Side-chain swaps in a minibinder against a Rhodobacterales NUDIX hydrolase

A strand tyrosine marks the site on this NUDIX hydrolase, with a serine and a valine nearby and a loop and a helix at the margins. The binder is a helical, 80-residue protein. All structures and binding changes here are computed, not measured.

Target: MRPDPEHDDPSHAEGAAPSRSQYGALCWRKKGKHVEVLLITSRDTGRWLVPKGWPIDGLGGAGSAAREAFEEAGVEGEIAEQPLGYYSYVKARARQGKSREDLPCVVAVYPMRVGKLLDRYPERGERRRKWFTAAKAAAKVAEPELRQILAGCEAVLLSGHPADADRAPAAKA

Starting binder: EDEEERLFRRLLSVMAIIVEMHFGEPPNEKTREFIRRVTREYISELRKKDLSPEETYHLVQRDKFREVVEYVERLRREAQ

Co-folded model of the target and the binder:
Amino acid sequence: MRPDPEHDDPSHAEGAAPSRSQYGALCWRKKGKHVEVLLITSRDTGRWLVPKGWPIDGLGGAGSAAREAFEEAGVEGEIAEQPLGYYSYVKARARQGKSREDLPCVVAVYPMRVGKLLDRYPERGERRRKWFTAAKAAAKVAEPELRQILAGCEAVLLSGHPADADRAPAAKA
Amino acid sequence: EDEEERLFRRLLSVMAIIVEMHFGEPPNEKTREFIRRVTREYISELRKKDLSPEETYHLVQRDKFREVVEYVERLRREAQ
């Protein structure tokens, strides 16, 4: 779903946010007994993050995340239908041509098992991409909730497959 | 404007967005009231620990997201 000026206003008065939903892909591969996660750099600041973007018409959340993984990181693979979790960040928006308000964006993060890592893809050369262990990936990103998702992902991903990730183990609680 | 109030409004916005993403529809009024209550209560509890507003924000988001989701799941079951 893309933000729309007519849809952004109705709940503002009660502290509800405008729609600032994004979909991201936690691109992973199995390496021996552990997993590695593919991170990319942002275009403007060079910070490490997961591929992510706004809703794409006709593609649900998982589909949008998978498309961004292809476009930004050259990844093809299998994406889960359920996210591992959510993280937020604040993006300043210049509605009047100046930074003004804290506009939170929320990213739903979907696990995507990498099948192919392409040499040519739309944003090649505009971003770095690199494999990290789950722990190192968590240390590279800025958002605390994304750090938690990355630090905890290996146990979830290795316990089975994406469907098992949706079944909360009783031992966690 | 008070930094604490700004962070509180940000937390409410984030929780509402997450509910909409998780359930496919924006939170109803009962859910909004629940979010406000649990967020305010937890912020008050965390303030006793001498945390910065930013630290408080991230702990509330970390610890209360699941509680909000469970509340909405209960409401949806009861409506069936």
């Amino acid at each position: 779903m893309r933000p729309d000026p007519e849809h952004d206003d109705p709940s503002h008065a009660e502290g509800a946010a405008p729609s600032r939903s994004q979909y991201g892909a936690l691109c992973w591969r199995k390496k021996g007994k552990h997993v590695e996660v593919l991170l990319i750099t942002s275009r403007d600041t060079g910070r490490w993050l997961v591929p992510k973007g706004w809703p794409i018409d006709g593609l649900g959340g998982a589909g949008s995340a998978a498309r961004e993984a292809f476009e930004e990181a050259g990844v093809e693979g299998e994406i889960a239908e359920q996210p591992l979790g959510y993280y937020s960040y604040v993006k300043a928006r210049a509605r009047q041509g100046k930074s003004r308000e804290d506009l939170p964006c929320v990213v739903a993060v979907y696990p995507m098992r990498v099948g192919k890592l392409l040499d040519r893809y739309p944003e090649r050369g505009e971003r770095r991409r690199k494999w990290f262990t789950a722990a190192k990936a968590a240390a590279k990103v800025a958002e605390p909730e994304l750090r938690q998702i990355l630090a905890g992902c290996e146990a979830v991903l290795l316990s089975g497959h994406p469907a098992d990730a949706d079944r909360a183990p009783a031992a966690k609680a | 404007e008070d930094e604490e109030e700004r962070l509180f409004r940000r937390l409410l916005s984030v929780m509402a967005i997450i509910v909409e993403m998780h359930f496919g529809e924006p939170p109803n009024e009962k859910t909004r009231e629940f979010i406000r209550r649990v967020t305010r209560e937890y912020i008050s509890e965390l303030r006793k620990k001498d945390l910065s507003p930013e630290e408080t924000y991230h702990l509330v988001q970390r610890d209360k997201f699941r509680e909000v989701v469970e509340y909405v799941e209960r409401l949806r079951r009861e409506a069936q």

Every swap is in the binder. Each mutant is built on and compared with the baseline, the best design so far.

The first mutant is Ile18→Trp + Met21→Thr + His22→Trp. All three original residues meet target Tyr86, His22 by a hydrogen bond, and Met21 also reaches target Ser21, Tyr23, Val106 and Ala108. The swaps greatly weaken predicted binding, and no reliable pose emerges. The tryptophans may crowd Tyr86, while threonine probably lacks methionine's reach.

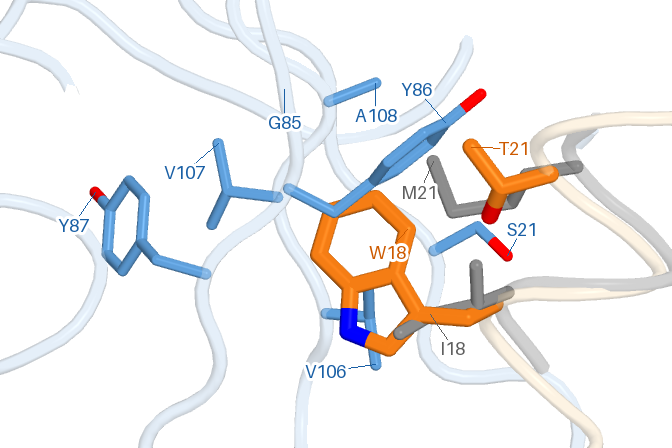
Met21→Thr and Ile18→Trp near target Tyr86, Val106 and Ala108, with old side chains gray, new ones orange and target residues blue. The close-ups each come from a single predicted structure, whose polar contacts are dashed; the discussion ignores those that don't recur across predictions.

In Ser13→Thr + Ile17→Met + Met21→Arg, Ser13 starts hydrogen-bonded to the backbone of target Gly15, Ile17 on target Val106, and Met21 in its broad contact. Following these swaps, the binder is expected to bind far less tightly. Its placement is uncertain, perhaps because arginine brings charge into a largely nonpolar patch.

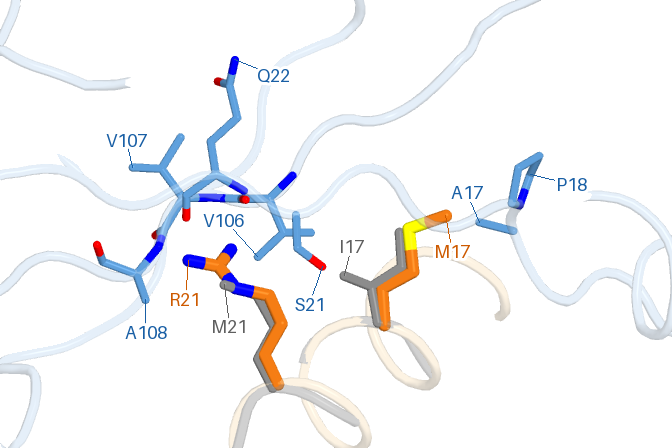
Met21→Arg and Ile17→Met near target Pro18, Ser21 and Val106.

Arg6→Lys + His58→Tyr + Arg66→Lys replaces a histidine that lies on target Pro144 and hydrogen-bonds to Glu145. Arg6 grazes target Asp102, and Arg66 has no stable partner. This variant is predicted to bind less tightly than the baseline. Tyr58 rests on target Gln148 instead, and binder Arg10 loses its salt bridge to Asp102. Giving up the Glu145 bond may contribute.

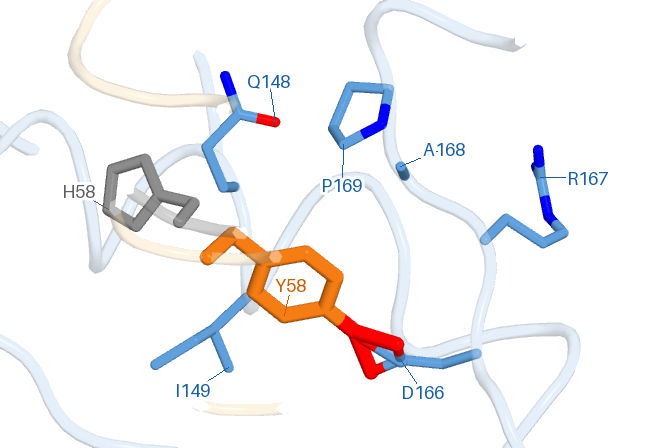
His58→Tyr near target Gln148 and Ile149.

Arg6→Lys + Val14→Lys + Arg62→Gln alters a valine seated on target Ser88, Pro104 and Val106, along with Arg62, which leans on target Gln148. With these in place, modelled binding is worse. Lys14 bonds to target Ser88 and Glu145, and Gln62 to the Tyr86 backbone, but the binder shifts and Tyr57 loses its bond to target Ser88. The new polar links apparently fail to replace valine's fit.

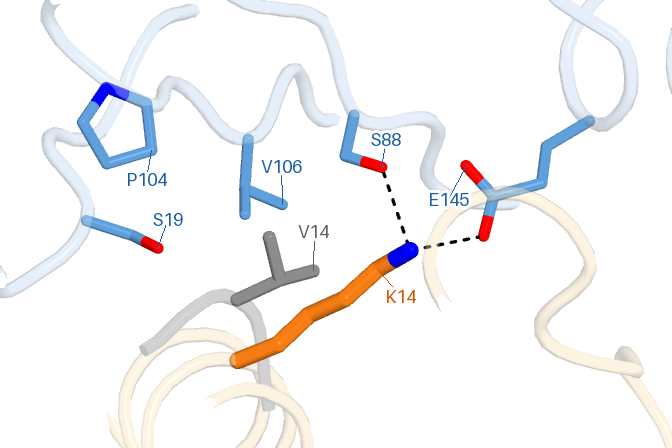
Val14→Lys near target Ser88, Val106 and Glu145.

In Ile18→Leu + Glu20→Pro + Arg32→Gly, only Ile18 has substantial contacts, on target Tyr86 and Val106; Arg32 brushes target Ser11. For this binder, the swaps severely hinder predicted binding, leaving no dependable pose. Proline and glycine both tend to destabilize helices, so leucine need not be the cause.

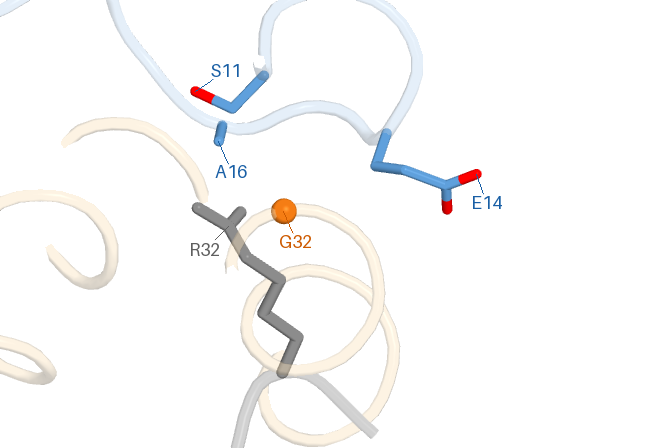
Arg32→Gly near target Ser11, Glu14 and Ala16.

Ile17→Gln + Gln61→Asp + Arg66→Asn changes Ile17, on target Val106, and Gln61, which bonds to target Ser88 and lies against Glu145. The mutant is a weaker predicted binder. Gln17 keeps Val106 and bonds to target Ser21, but Asp61 finds no lasting contact, and binder Val14 slips off Val106. Aspartate is short and may be repelled by Glu145.

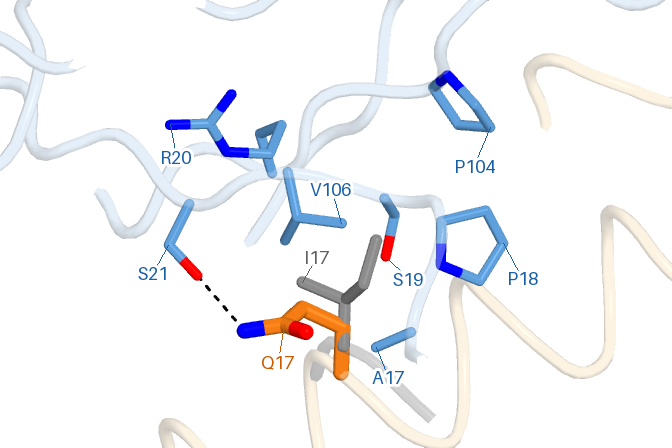
Ile17→Gln near target Ser21 and Val106.

Arg10→Tyr + Gln61→Met + Phe65→Ala again changes the partner of target Ser88 and Glu145. Arg10 covers target Val90 and Pro104 and pairs with Asp102, while Phe65 touches target Tyr86. The swaps leave predicted binding about as it is, so the baseline stays. Tyr10 covers the same residues without the salt bridge, Met61 retains Glu145, and Ala65 loses contact. New packing by binder Tyr57 and His58 may offset the losses.

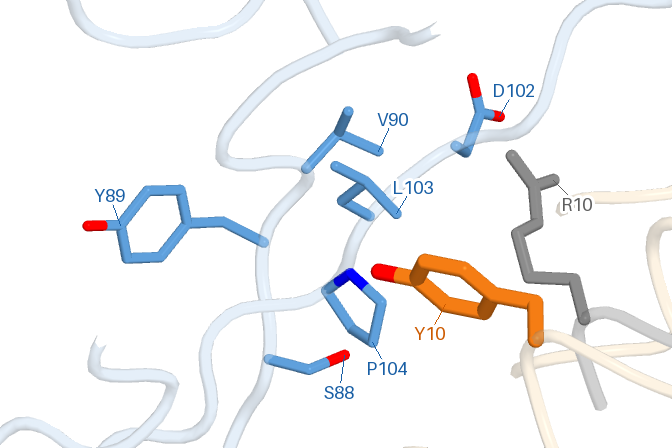
Arg10→Tyr near target Val90, Asp102 and Pro104.

Leu12→Phe + Val14→Phe + Ile18→Met combines a noncontacting position with two that share target Val106. Following these swaps, the binder is expected to bind less tightly. Phe14 loses target Pro104 and Met18 loses Val106, suggesting that shape matters here as well as hydrophobicity.

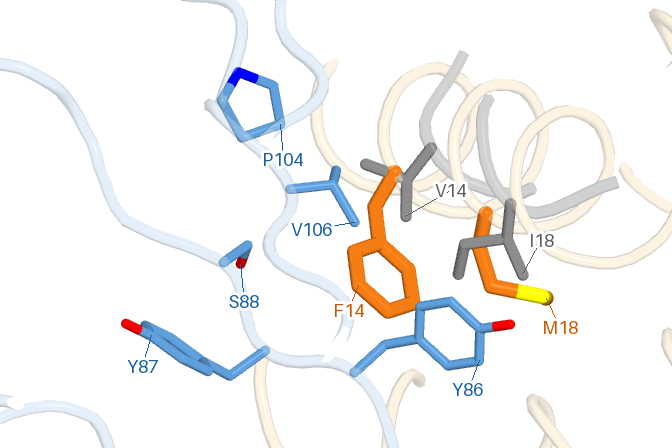
Val14→Phe and Ile18→Met near target Tyr86, Ser88 and Val106.

Arg32→Ala + Tyr57→Ile + Gln61→Met replaces both residues that hydrogen-bond to target Ser88, plus the peripheral Arg32. The variant has lower predicted affinity than the baseline. Met61 lies against target Glu145, which Ile57 only skims. Since Met61 also appears in the neutral mutant, the loss of Tyr57 is a reasonable suspect.

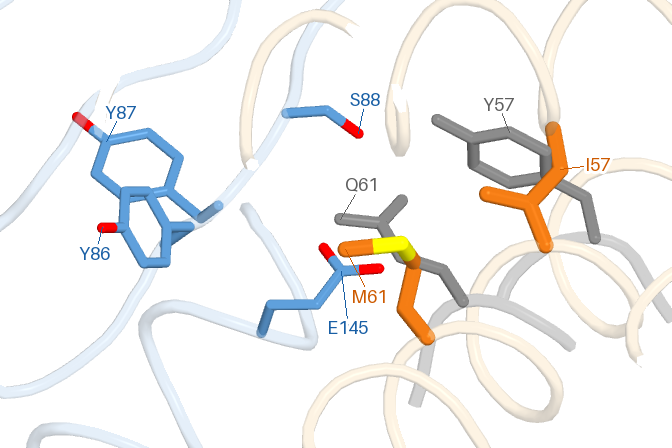
Gln61→Met and Tyr57→Ile near target Ser88 and Glu145.

In Arg6→Phe + Val14→Ile + Arg36→Gln, Val14 contacts target Ser88, Pro104 and Val106, while the arginines touch little or nothing. With these in place, the binder is predicted to bind worse. Ile14 keeps valine's partners, though the pose moves and binder Arg10 loses its salt bridge. The contacts offer no clear explanation.

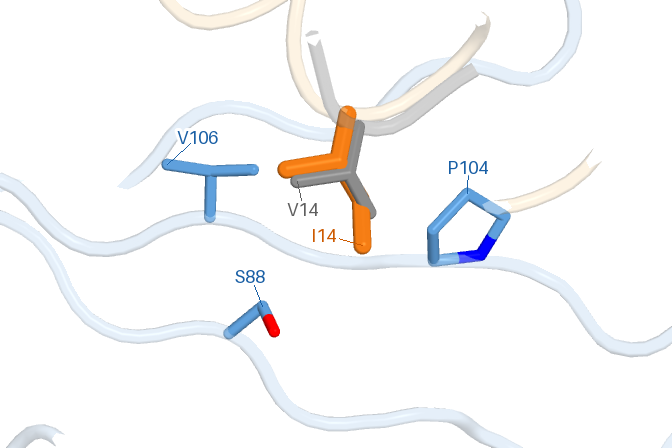
Val14→Ile near target Ser88, Pro104 and Val106.

Ile18→Val + Met21→Asp + Arg36→Asn shortens two residues covering target Tyr86 and Val106; Arg36 has no partner. The swaps sharply hinder computed binding, and no trustworthy pose results. Aspartate, like threonine and arginine, probably suits position 21 poorly, although none is tested alone.

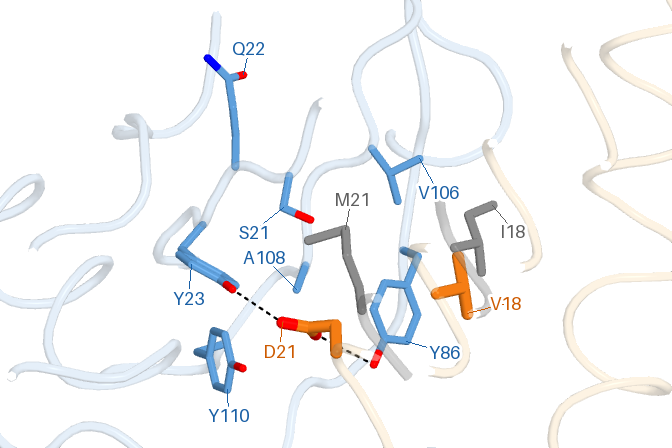
Met21→Asp and Ile18→Val near target Tyr23, Tyr86 and Val106.

Asp2→Ser + His22→Met + Gln61→Phe removes the hydrogen bonds from His22 to target Tyr86 and from Gln61 to target Ser88; Asp2 makes no steady contact. This mutant is a stronger predicted binder and becomes the baseline. Met22 lies on Tyr86 and Phe61 on target Glu145, so nonpolar packing may account for the gain. Binder Arg62 and Phe65 lose their contacts, and Arg10 its salt bridge, which therefore seems dispensable.

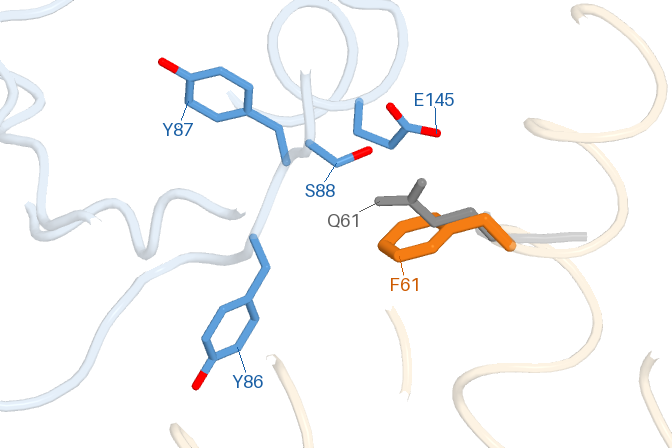
Gln61→Phe near target Tyr86, Ser88 and Glu145.

In Glu4→Leu + Ser13→Leu + Val69→Leu, only Ser13 touches the target, now lightly at Pro104. The swaps strengthen predicted binding and are carried forward. Leu13 settles against Pro104, Leu69 grazes target Arg167, and Leu4 stays clear. Better coverage of the proline ring is a likely contributor.

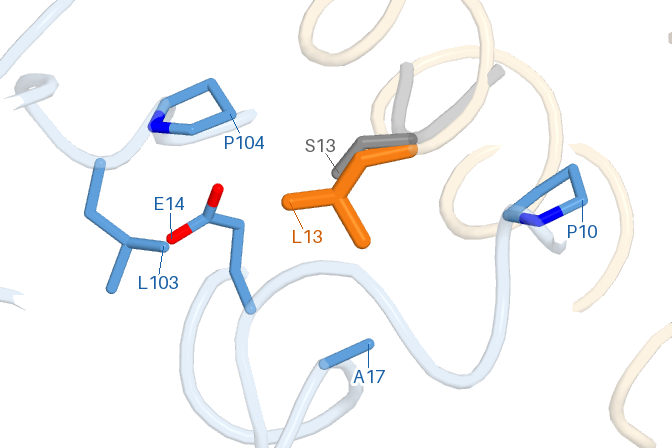
Ser13→Leu near target Leu103 and Pro104.

Phe8→Tyr + Arg10→His + Met22→Gln changes the noncontacting Phe8, Arg10 on target Val90 and Pro104, and Met22 on target Tyr86. Following these swaps, the binder is expected to bind more tightly, and it becomes the baseline. His10 keeps Pro104, and Gln22 hydrogen-bonds to target Gln82 and Tyr86. Binder Val14 leaves target Ser88, but Phe61 spreads across target Tyr86, Tyr87 and Ser88. Both the amide's bonds and the reseated ring may help.

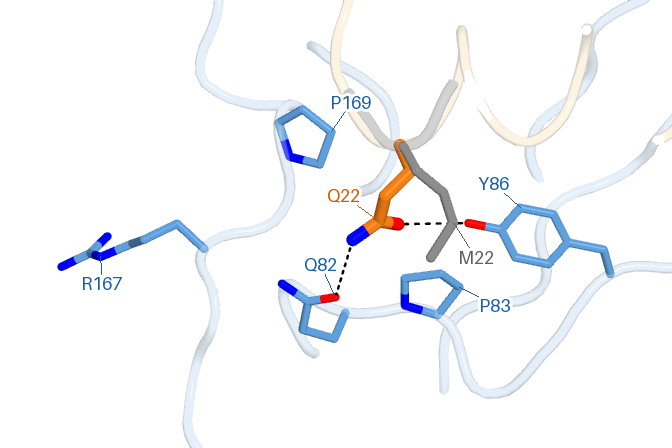
Met22→Gln near target Gln82 and Tyr86.

His10→Tyr + Leu13→Glu + Gln22→Met replaces His10 on target Pro104, Leu13 on target Leu103 and Pro104, and the amide bonded to target Gln82 and Tyr86. This variant is predicted to bind far less tightly. Tyr10 gains contacts, including a bond to target Ser88, and Glu13 pairs with target Arg20. However, Glu13 leaves Leu103, Met22 only packs against Tyr86, and binder Phe61 withdraws from target Tyr87 and Ser88. Tyr10 and Met22 are tolerated in earlier mutants, so Glu13 or the combination may be responsible.

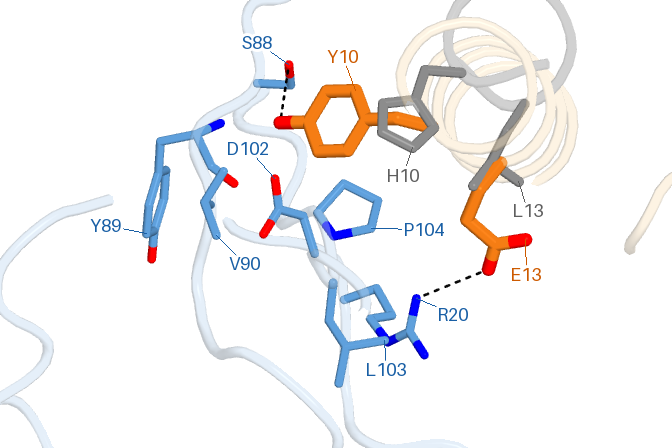
His10→Tyr and Leu13→Glu near target Arg20, Ser88 and Pro104.

His10→Leu + Gln22→Lys + Phe23→Tyr again alters the partners of target Pro104, Gln82 and Tyr86; binder Phe23 has no regular target contact. With these in place, modelled binding is much worse, without a credible pose. Lysine may be a poor substitute for the neutral amide, but the cause is unresolved.

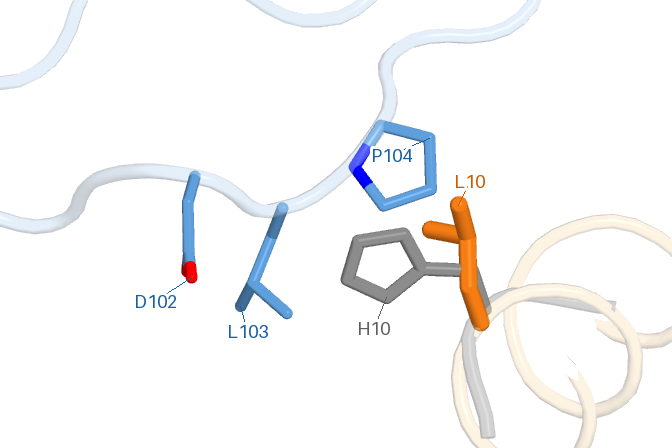
His10→Leu near target Asp102, Leu103 and Pro104.

The best design carries Asp2→Ser + Glu4→Leu + Phe8→Tyr + Arg10→His + Ser13→Leu + His22→Gln + Gln61→Phe + Val69→Leu. Its predicted binding is far better than the starting binder's, and its modelled interface is confident.

Final binder: ESELERLYRHLLLVMAIIVEMQFGEPPNEKTREFIRRVTREYISELRKKDLSPEETYHLVFRDKFREVLEYVERLRREAQ

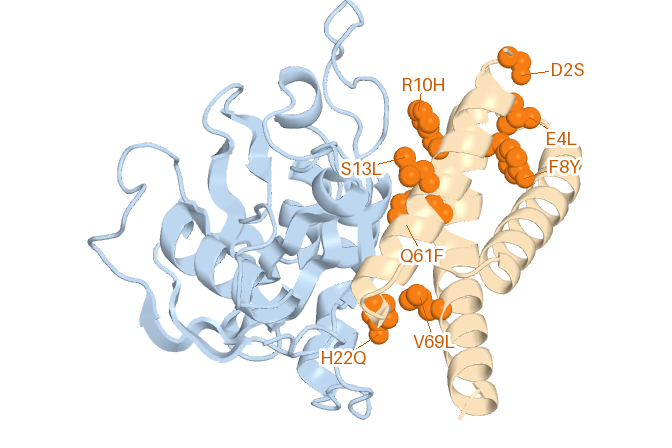
The final complex, with the target pale blue, the binder pale orange and side chains that differ from the start as orange spheres.

Although no swap is tested alone, the predictions favor a closely fitted nonpolar face over target Tyr86 and Val106, supplied by binder Val14, Ile17, Ile18 and the long, uncharged Met21. On the same helix, they favor leucine at 13 against target Leu103 and Pro104, histidine at 10 beside it, and a neutral amide at 22 for target Gln82 and Tyr86. The binder's third helix does best with an aromatic ring at 61 across the Tyr86 strand, while Tyr57 and His58 hydrogen-bond to target Ser88 and Glu145. Binder Arg62 and Phe65 add packing on target Gln148 and Tyr86. The predictions disfavor new charges at binder positions 13, 14, 21, 22 and 61, reshaping at 14 or 18, and helix-breaking residues, and they give little reason to pursue salt bridges at the expense of packing.